User: What is the target, and where is the site? The binder is a nanobody, numbered sequentially along its chain.

Target sequence: MSKSLSSAEHEQLIRMITRKRHAAGYTQEYVSKAIGQHQSYMAKLETGQRRLDVVEYIAISKVIGFDPAAELQVLATQFDLASFRG

Starting nanobody: QVQLQESGGGLVQPGGSLRLSCAASGSISRILAMGWYRQAPGKQREPVAISNDLGSTKYAEPVKGRFTISRDNAQNKVYLQMNSLKPEDTAVYYCWLGREGSDEFSWGQGTQVTVSS

Co-folded model of the target and the binder:
């Protein structure tokens, strides 16, 4: 949904991914290429310029090296449906 | 802005040792990880060692057992002890840091390490 790109919940997802990438020591370009995307893919994702579907999320987790289910559970616990809807 | 300054590079014979240092200064938010990349002539910059904010360290396979990363969190410094150096370790070594609130790494200007007889 187009509203999700501007949501605080999307920002939380992206911040978690950025933290995991930094902690693993991978550049944006490296992750983009490793999942078969254009070299600017991660930069656009991390600046909130593109959506992230579930399959892309899982691919990123495999490259960076985090448990995608565990991190998604954390995000779900923090999710505020009333805040998301506005 | 964050500034990173490396030091300790130089020329050393095979089997020798060097210790690299990197100091971070400027507008530093919470540091999530610090570490080292290297770039040999004609190659892409590659990771060498990382120390993250959870105390975990990781090393690239070619340097495992020979290189040791350490941090001084109070002074925002990271070190790389390089032992048993080989000619293939010849590269420019870059300090980097990842911090909360930034989508890009901060990079130093690099320090040259040359291993040759």
């Amino acid at each position: 949904m187009s509203k999700s790109l501007s949501s605080a919940e999307h920002e939380q997802l992206i911040r978690m991914i950025t933290r995991k990438r930094h902690a693993a020591g991978y550049t944006q370009e490296y992750v983009s290429k490793a999942i078969g995307q254009h070299q600017s893919y991660m930069a656009k994702l991390e600046t909130g310029q593109r959506r992230l579907d579930v399959v892309e999320y899982i691919a990123i987790s495999k490259v960076i090296g985090f448990d995608p289910a565990a991190e998604l559970q954390v995000l779900a616990t923090q999710f505020d449906l009333a805040s998301f809807r506005g | 802005q964050v500034q990173l300054q490396e030091s300790g590079g130089g020329l050393v014979q095979p089997g020798g040792s060097l210790r690299l240092s990197c100091a971070a200064s400027g507008s530093i938010s919470r540091i999530l990880a610090m570490g080292w990349y290297r770039q040999a002539p004609g190659k892409q910059r590659e990771p060498v060692a990382i120390s993250n904010d959870l105390g975990s360290t990781k090393y690239a396979e070619p340097v495992k057992g020979r290189f040791t990363i350490s941090r001084d969190n109070a002074q925002n410094k990271v070190y790389l002890q390089m032992n048993s150096l080989k000619p293939e370790d010849t590269a420019v070594y870059y300090c980097w840091l990842g911090r909360e609130g930034s989508d890009e790494f901060s990079w130093g200007q690099g320090t040259q390490v040359t291993v040759s007889s």

Reply: The target is an XRE family transcriptional regulator from the Rhizobium/Agrobacterium group, possibly just one domain of it. The site covers the helical stretch from T18 to A24, the loop G25, Y26 and T27, and the helical residues Q28, E46 and T47. All structures and binding effects here are computed, not measured, however plausible they seem.

Each design is compared with the reference, the best design so far. At first that is the starting nanobody, which has no reliable pose on the target.

User: What does A33->Q/F105->W do, in the nanobody's CDR1 and CDR3?

Reply: It is predicted to bind worse. Both side chains grow, but the pose is uncertain before and after, so contacts cannot explain the loss. Neither replacement can be blamed individually.

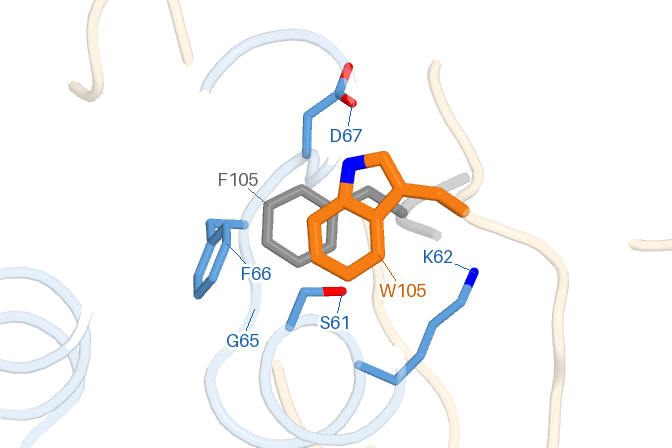
F105->W near target S61, K62, G65, F66 and D67, with the old binder laid onto the new pose, the old side chain gray, the new one orange and target residues blue. The close-ups each come from a single predicted structure, whose polar contacts are dashed; a bond that most other predictions lack is treated as absent in the text.

User: And F105->Y alone?

Reply: The predicted effect is negative. Tyrosine only adds a hydroxyl to the ring, but with neither version docked reliably, the reason is unclear.

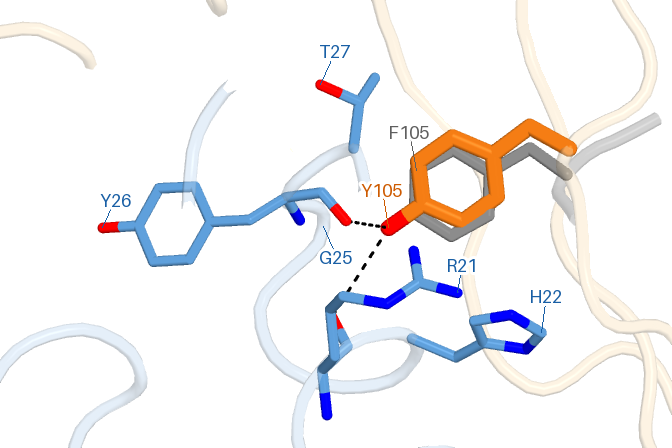
F105->Y with target R21, H22, G25, Y26 and T27.

User: What about R99->L/F105->L, both in CDR3?

Reply: Predicted affinity is lower. The pair removes a positive charge and an aromatic ring together, and there is still no dependable pose to show which matters.

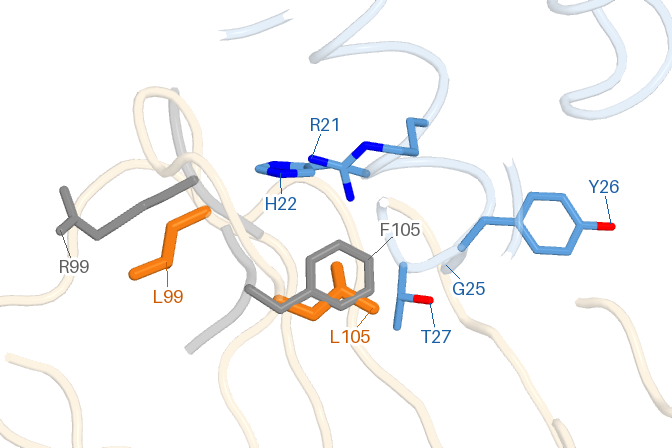
R99->L/F105->L with target R21, H22, G25, Y26 and T27.

User: How does E104->Y fare, in the same loop?

Reply: It is computed to be unfavorable. Trading the acid for an aromatic ring leaves the docking unresolved, so contacts offer no explanation. The starting nanobody remains the reference.

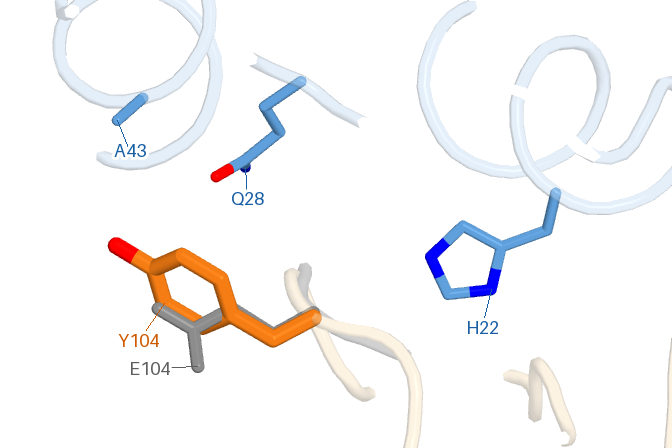
E104->Y with target H22, Q28 and A43.

User: What happens with L54->E in CDR2?

Reply: This design is predicted to bind better and becomes the reference. The nanobody now adopts a defined pose, although E54 itself makes no lasting contact with the target. A charged side chain may suit an exposed position better than leucine, but the contacts do not establish that.

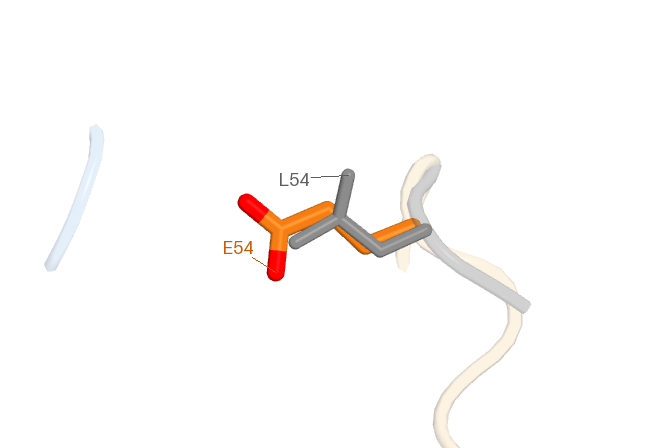
L54->E, with no target residue close enough to be drawn.

User: And G98->R in CDR3?

Reply: Predicted affinity is much lower. G98 only grazes target H22, and with arginine there the pose becomes unreliable again. Glycine has no side chain and allows unusual backbone angles, so the loop may need either its small size or its flexibility. G98 stays.

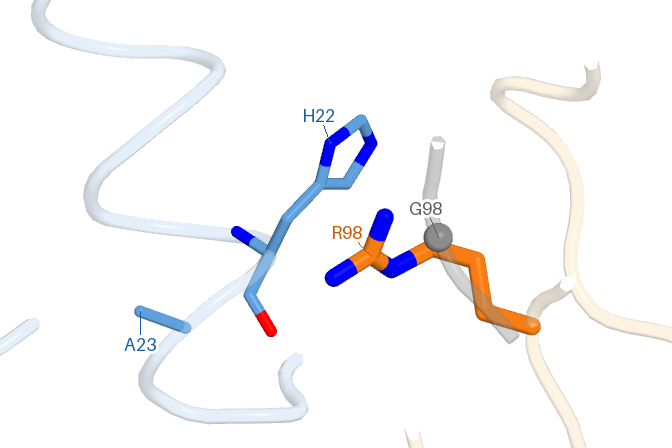
G98->R with target H22 and A23.

User: What does D103->N do, further along CDR3?

Reply: The predicted effect is positive, and N103 is carried forward. The backbone of D103 hydrogen-bonds to target R21, H22 and Q28. N103 keeps the bonds to R21 and H22 and loses the one to Q28, while it gains a hydrogen bond to the backbone of target E46 and rests against that residue. A neutral amide can donate a hydrogen bond and avoids placing a negative charge beside a glutamate, which may explain the gain.

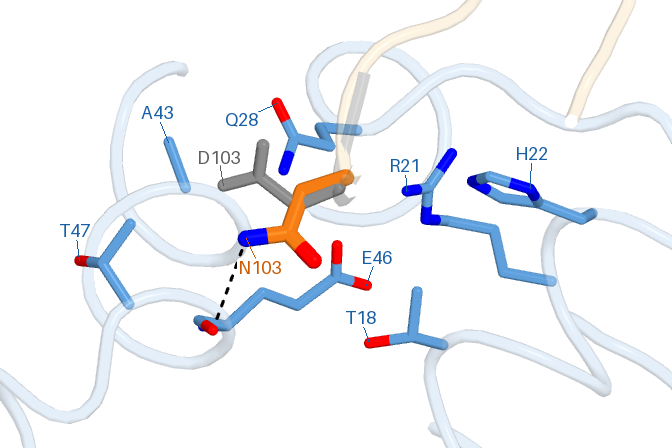
D103->N with target R21, H22, Q28 and E46 among the surrounding residues.

User: How about I50->L in CDR2?

Reply: It is computed to be favorable and joins the reference. Both residues lie against target A24, so the contacts do not distinguish them. Leucine branches further from the backbone than isoleucine, and that shape may fit the alanine's small methyl group better.

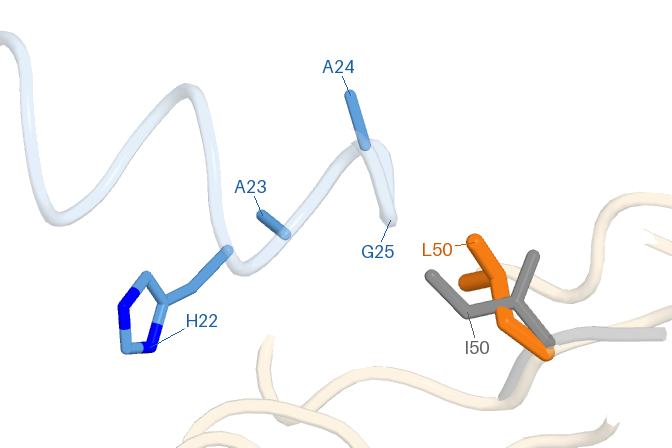
I50->L with target H22, A23, A24 and G25.

User: What about E54->D?

Reply: This is predicted to bind worse, so E54 stays. In the current reference, E54 just brushes target K20 and A23, whereas D54 has no persistent contact. The charge is unchanged, so glutamate's longer reach toward the lysine may matter, though such a faint contact is thin evidence.

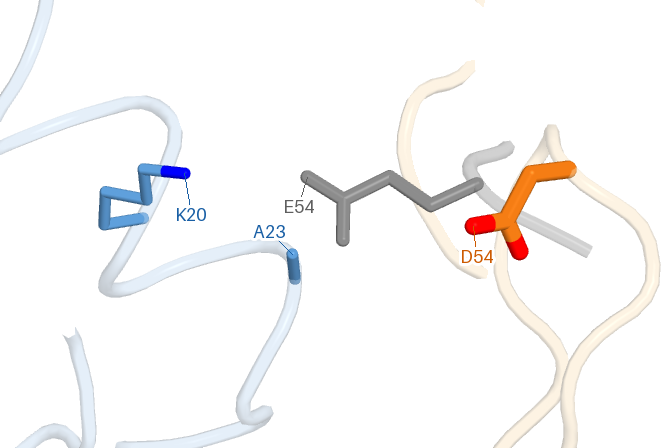
E54->D with target K20 and A23.

User: And G98->N?

Reply: The predicted effect is strongly negative. Where glycine hardly reaches target H22, N98 presses against it and hydrogen-bonds to its backbone, and nanobody Y37 gains a bond to the backbone of target T27. But nanobody L32 loses its packing against target R19, N52 loses its packing against target A23, and E100 loses its salt bridge to R19.

Together with the arginine result, this suggests that a side chain at 98 disturbs how the nanobody sits on the helix. New local contacts can cost more elsewhere than they bring.

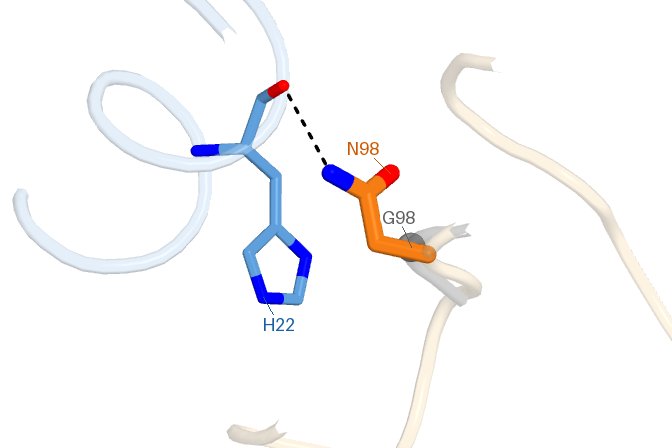
G98->N with target H22.

User: What does E104->D do?

Reply: Predicted affinity is lower, and the reference keeps E104. The glutamate only skims target Q28, while D104 packs against it and forms a salt bridge with target R21. However, neighboring N103 loses both its hydrogen bond and its packing with target E46. The salt bridge apparently does not make up for that loss.

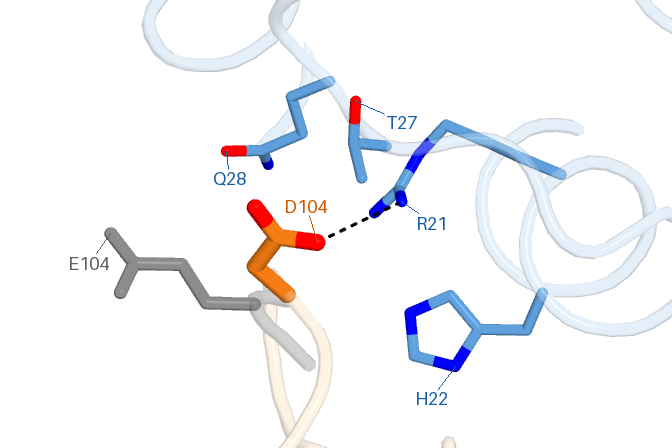
E104->D with target R21, H22, T27 and Q28.

User: What about R30->S in CDR1?

Reply: Predicted affinity is essentially unchanged, so R30 remains. Neither side chain holds a contact with the target. Elsewhere, nanobody D53 gains a salt bridge with target R19 and N103 stops packing against target E46, shifts that may offset each other.

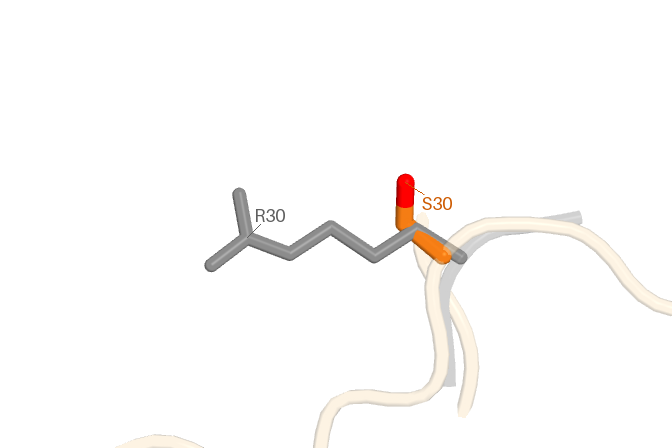
R30->S, with no target residue close enough to be drawn.

User: How does S102->R/F105->I fare, in CDR3?

Reply: It is predicted to bind much worse and is not kept. In the reference, the backbone of S102 hydrogen-bonds to target H22, and F105 lies across target H22, G25, Y26 and T27. With both replaced, no reliable pose remains. Isoleucine may be unable to cover that surface as a flat ring does, but the arginine could also be responsible.

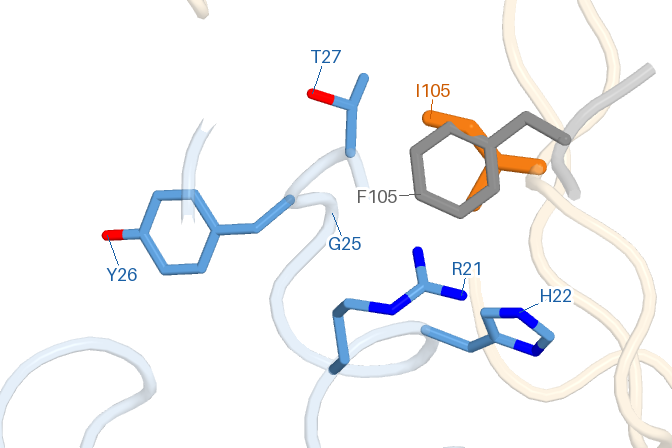
F105->I with target R21, H22, G25, Y26 and T27.

User: And L32->I/S56->I, in CDR1 and CDR2?

Reply: The pair is computed to be favorable, and both replacements enter the reference. L32 rests against target R19 and H22, and I32 extends that packing to A23. Position 56 has no stable target contact as either residue.

Elsewhere in the nanobody, D53 gains a salt bridge with target R19, and K58 hydrogen-bonds to the backbone of target A24. The backbone of R99 now bonds to target H22, while that of S102 no longer does. A closer fit of I32 along the helix is a plausible cause, but the two replacements cannot be separated.

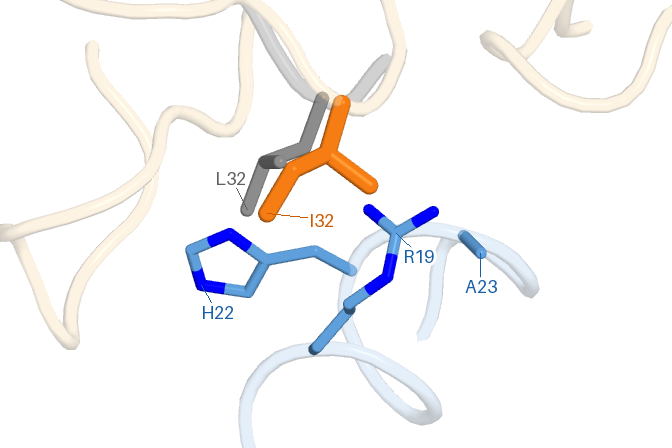
L32->I with target R19, H22 and A23.

User: What happens with L50->M?

Reply: The predicted effect is negative, so L50 stays. Methionine contacts target A24 just as leucine does, leaving the difference unexplained by contacts. Since leucine also outperforms isoleucine, the exact shape seems to matter more than being hydrophobic alone.

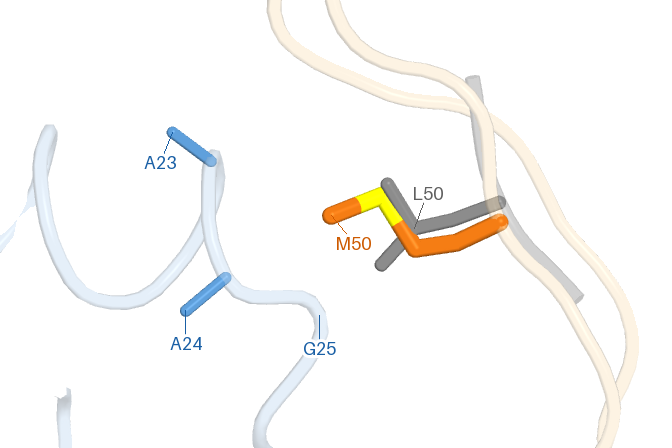
L50->M with target A23, A24 and G25.

User: And S102->I?

Reply: It is computed to be about neutral, and S102 is retained. In this reference, serine makes only glancing contact with target T18 and H22, while I102 hydrogen-bonds to H22 through its backbone. That bond needs no particular side chain, which may be why the position tolerates isoleucine without benefiting from it.

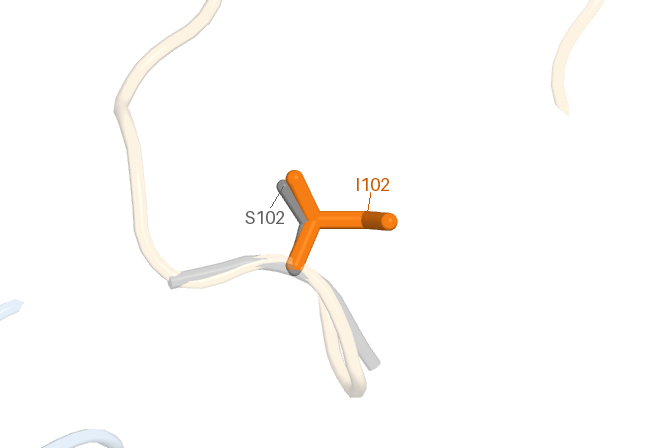
S102->I, with no target residue close enough to be drawn.

User: Which design is best overall?

Reply: The one carrying L32->I/I50->L/L54->E/S56->I/D103->N. It is predicted to bind far better than the starting nanobody, and its interface is modelled with confidence.

Its sequence: QVQLQESGGGLVQPGGSLRLSCAASGSISRIIAMGWYRQAPGKQREPVALSNDEGITKYAEPVKGRFTISRDNAQNKVYLQMNSLKPEDTAVYYCWLGREGSNEFSWGQGTQVTVSS

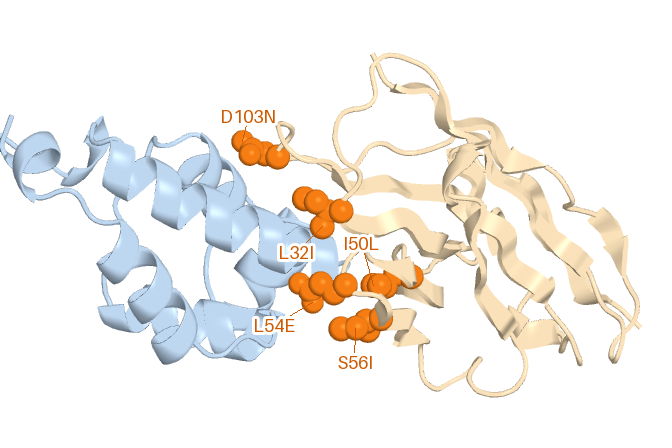
The whole final complex, with the target pale blue, the binder pale orange and side chains that differ from the start as orange spheres.

User: So what does this target want from a binder?

Reply: The predictions favor branched hydrophobic side chains along the target helix, with nanobody I32 against R19, H22 and A23, and L50 against A24. They favor aromatic cover for the target loop, where nanobody F105 spans H22 and G25 to T27, W96 meets G25, and framework Y37 and W107 meet T27. Of these aromatics, only F105 is varied, and every design replacing it is predicted to bind worse.

Polar contacts complete the modelled interface. Nanobody Y37, N52 and K58 hydrogen-bond to the target backbone at G25, A23 and A24 respectively, D53 pairs with target R19, and the backbones of R99 and N103 hold target H22. A neutral amide is preferred at nanobody position 103, beside target E46, and glutamate at 54, although it makes little direct contact.

The predictions argue against replacing the nanobody's G98 with a larger residue, shortening E54 or E104 to aspartate, or putting methionine at 50. Positions 30 and 102 look more tolerant. An added hydrogen bond or salt bridge is not favored when it comes at the expense of the existing fit against the target's helix or E46.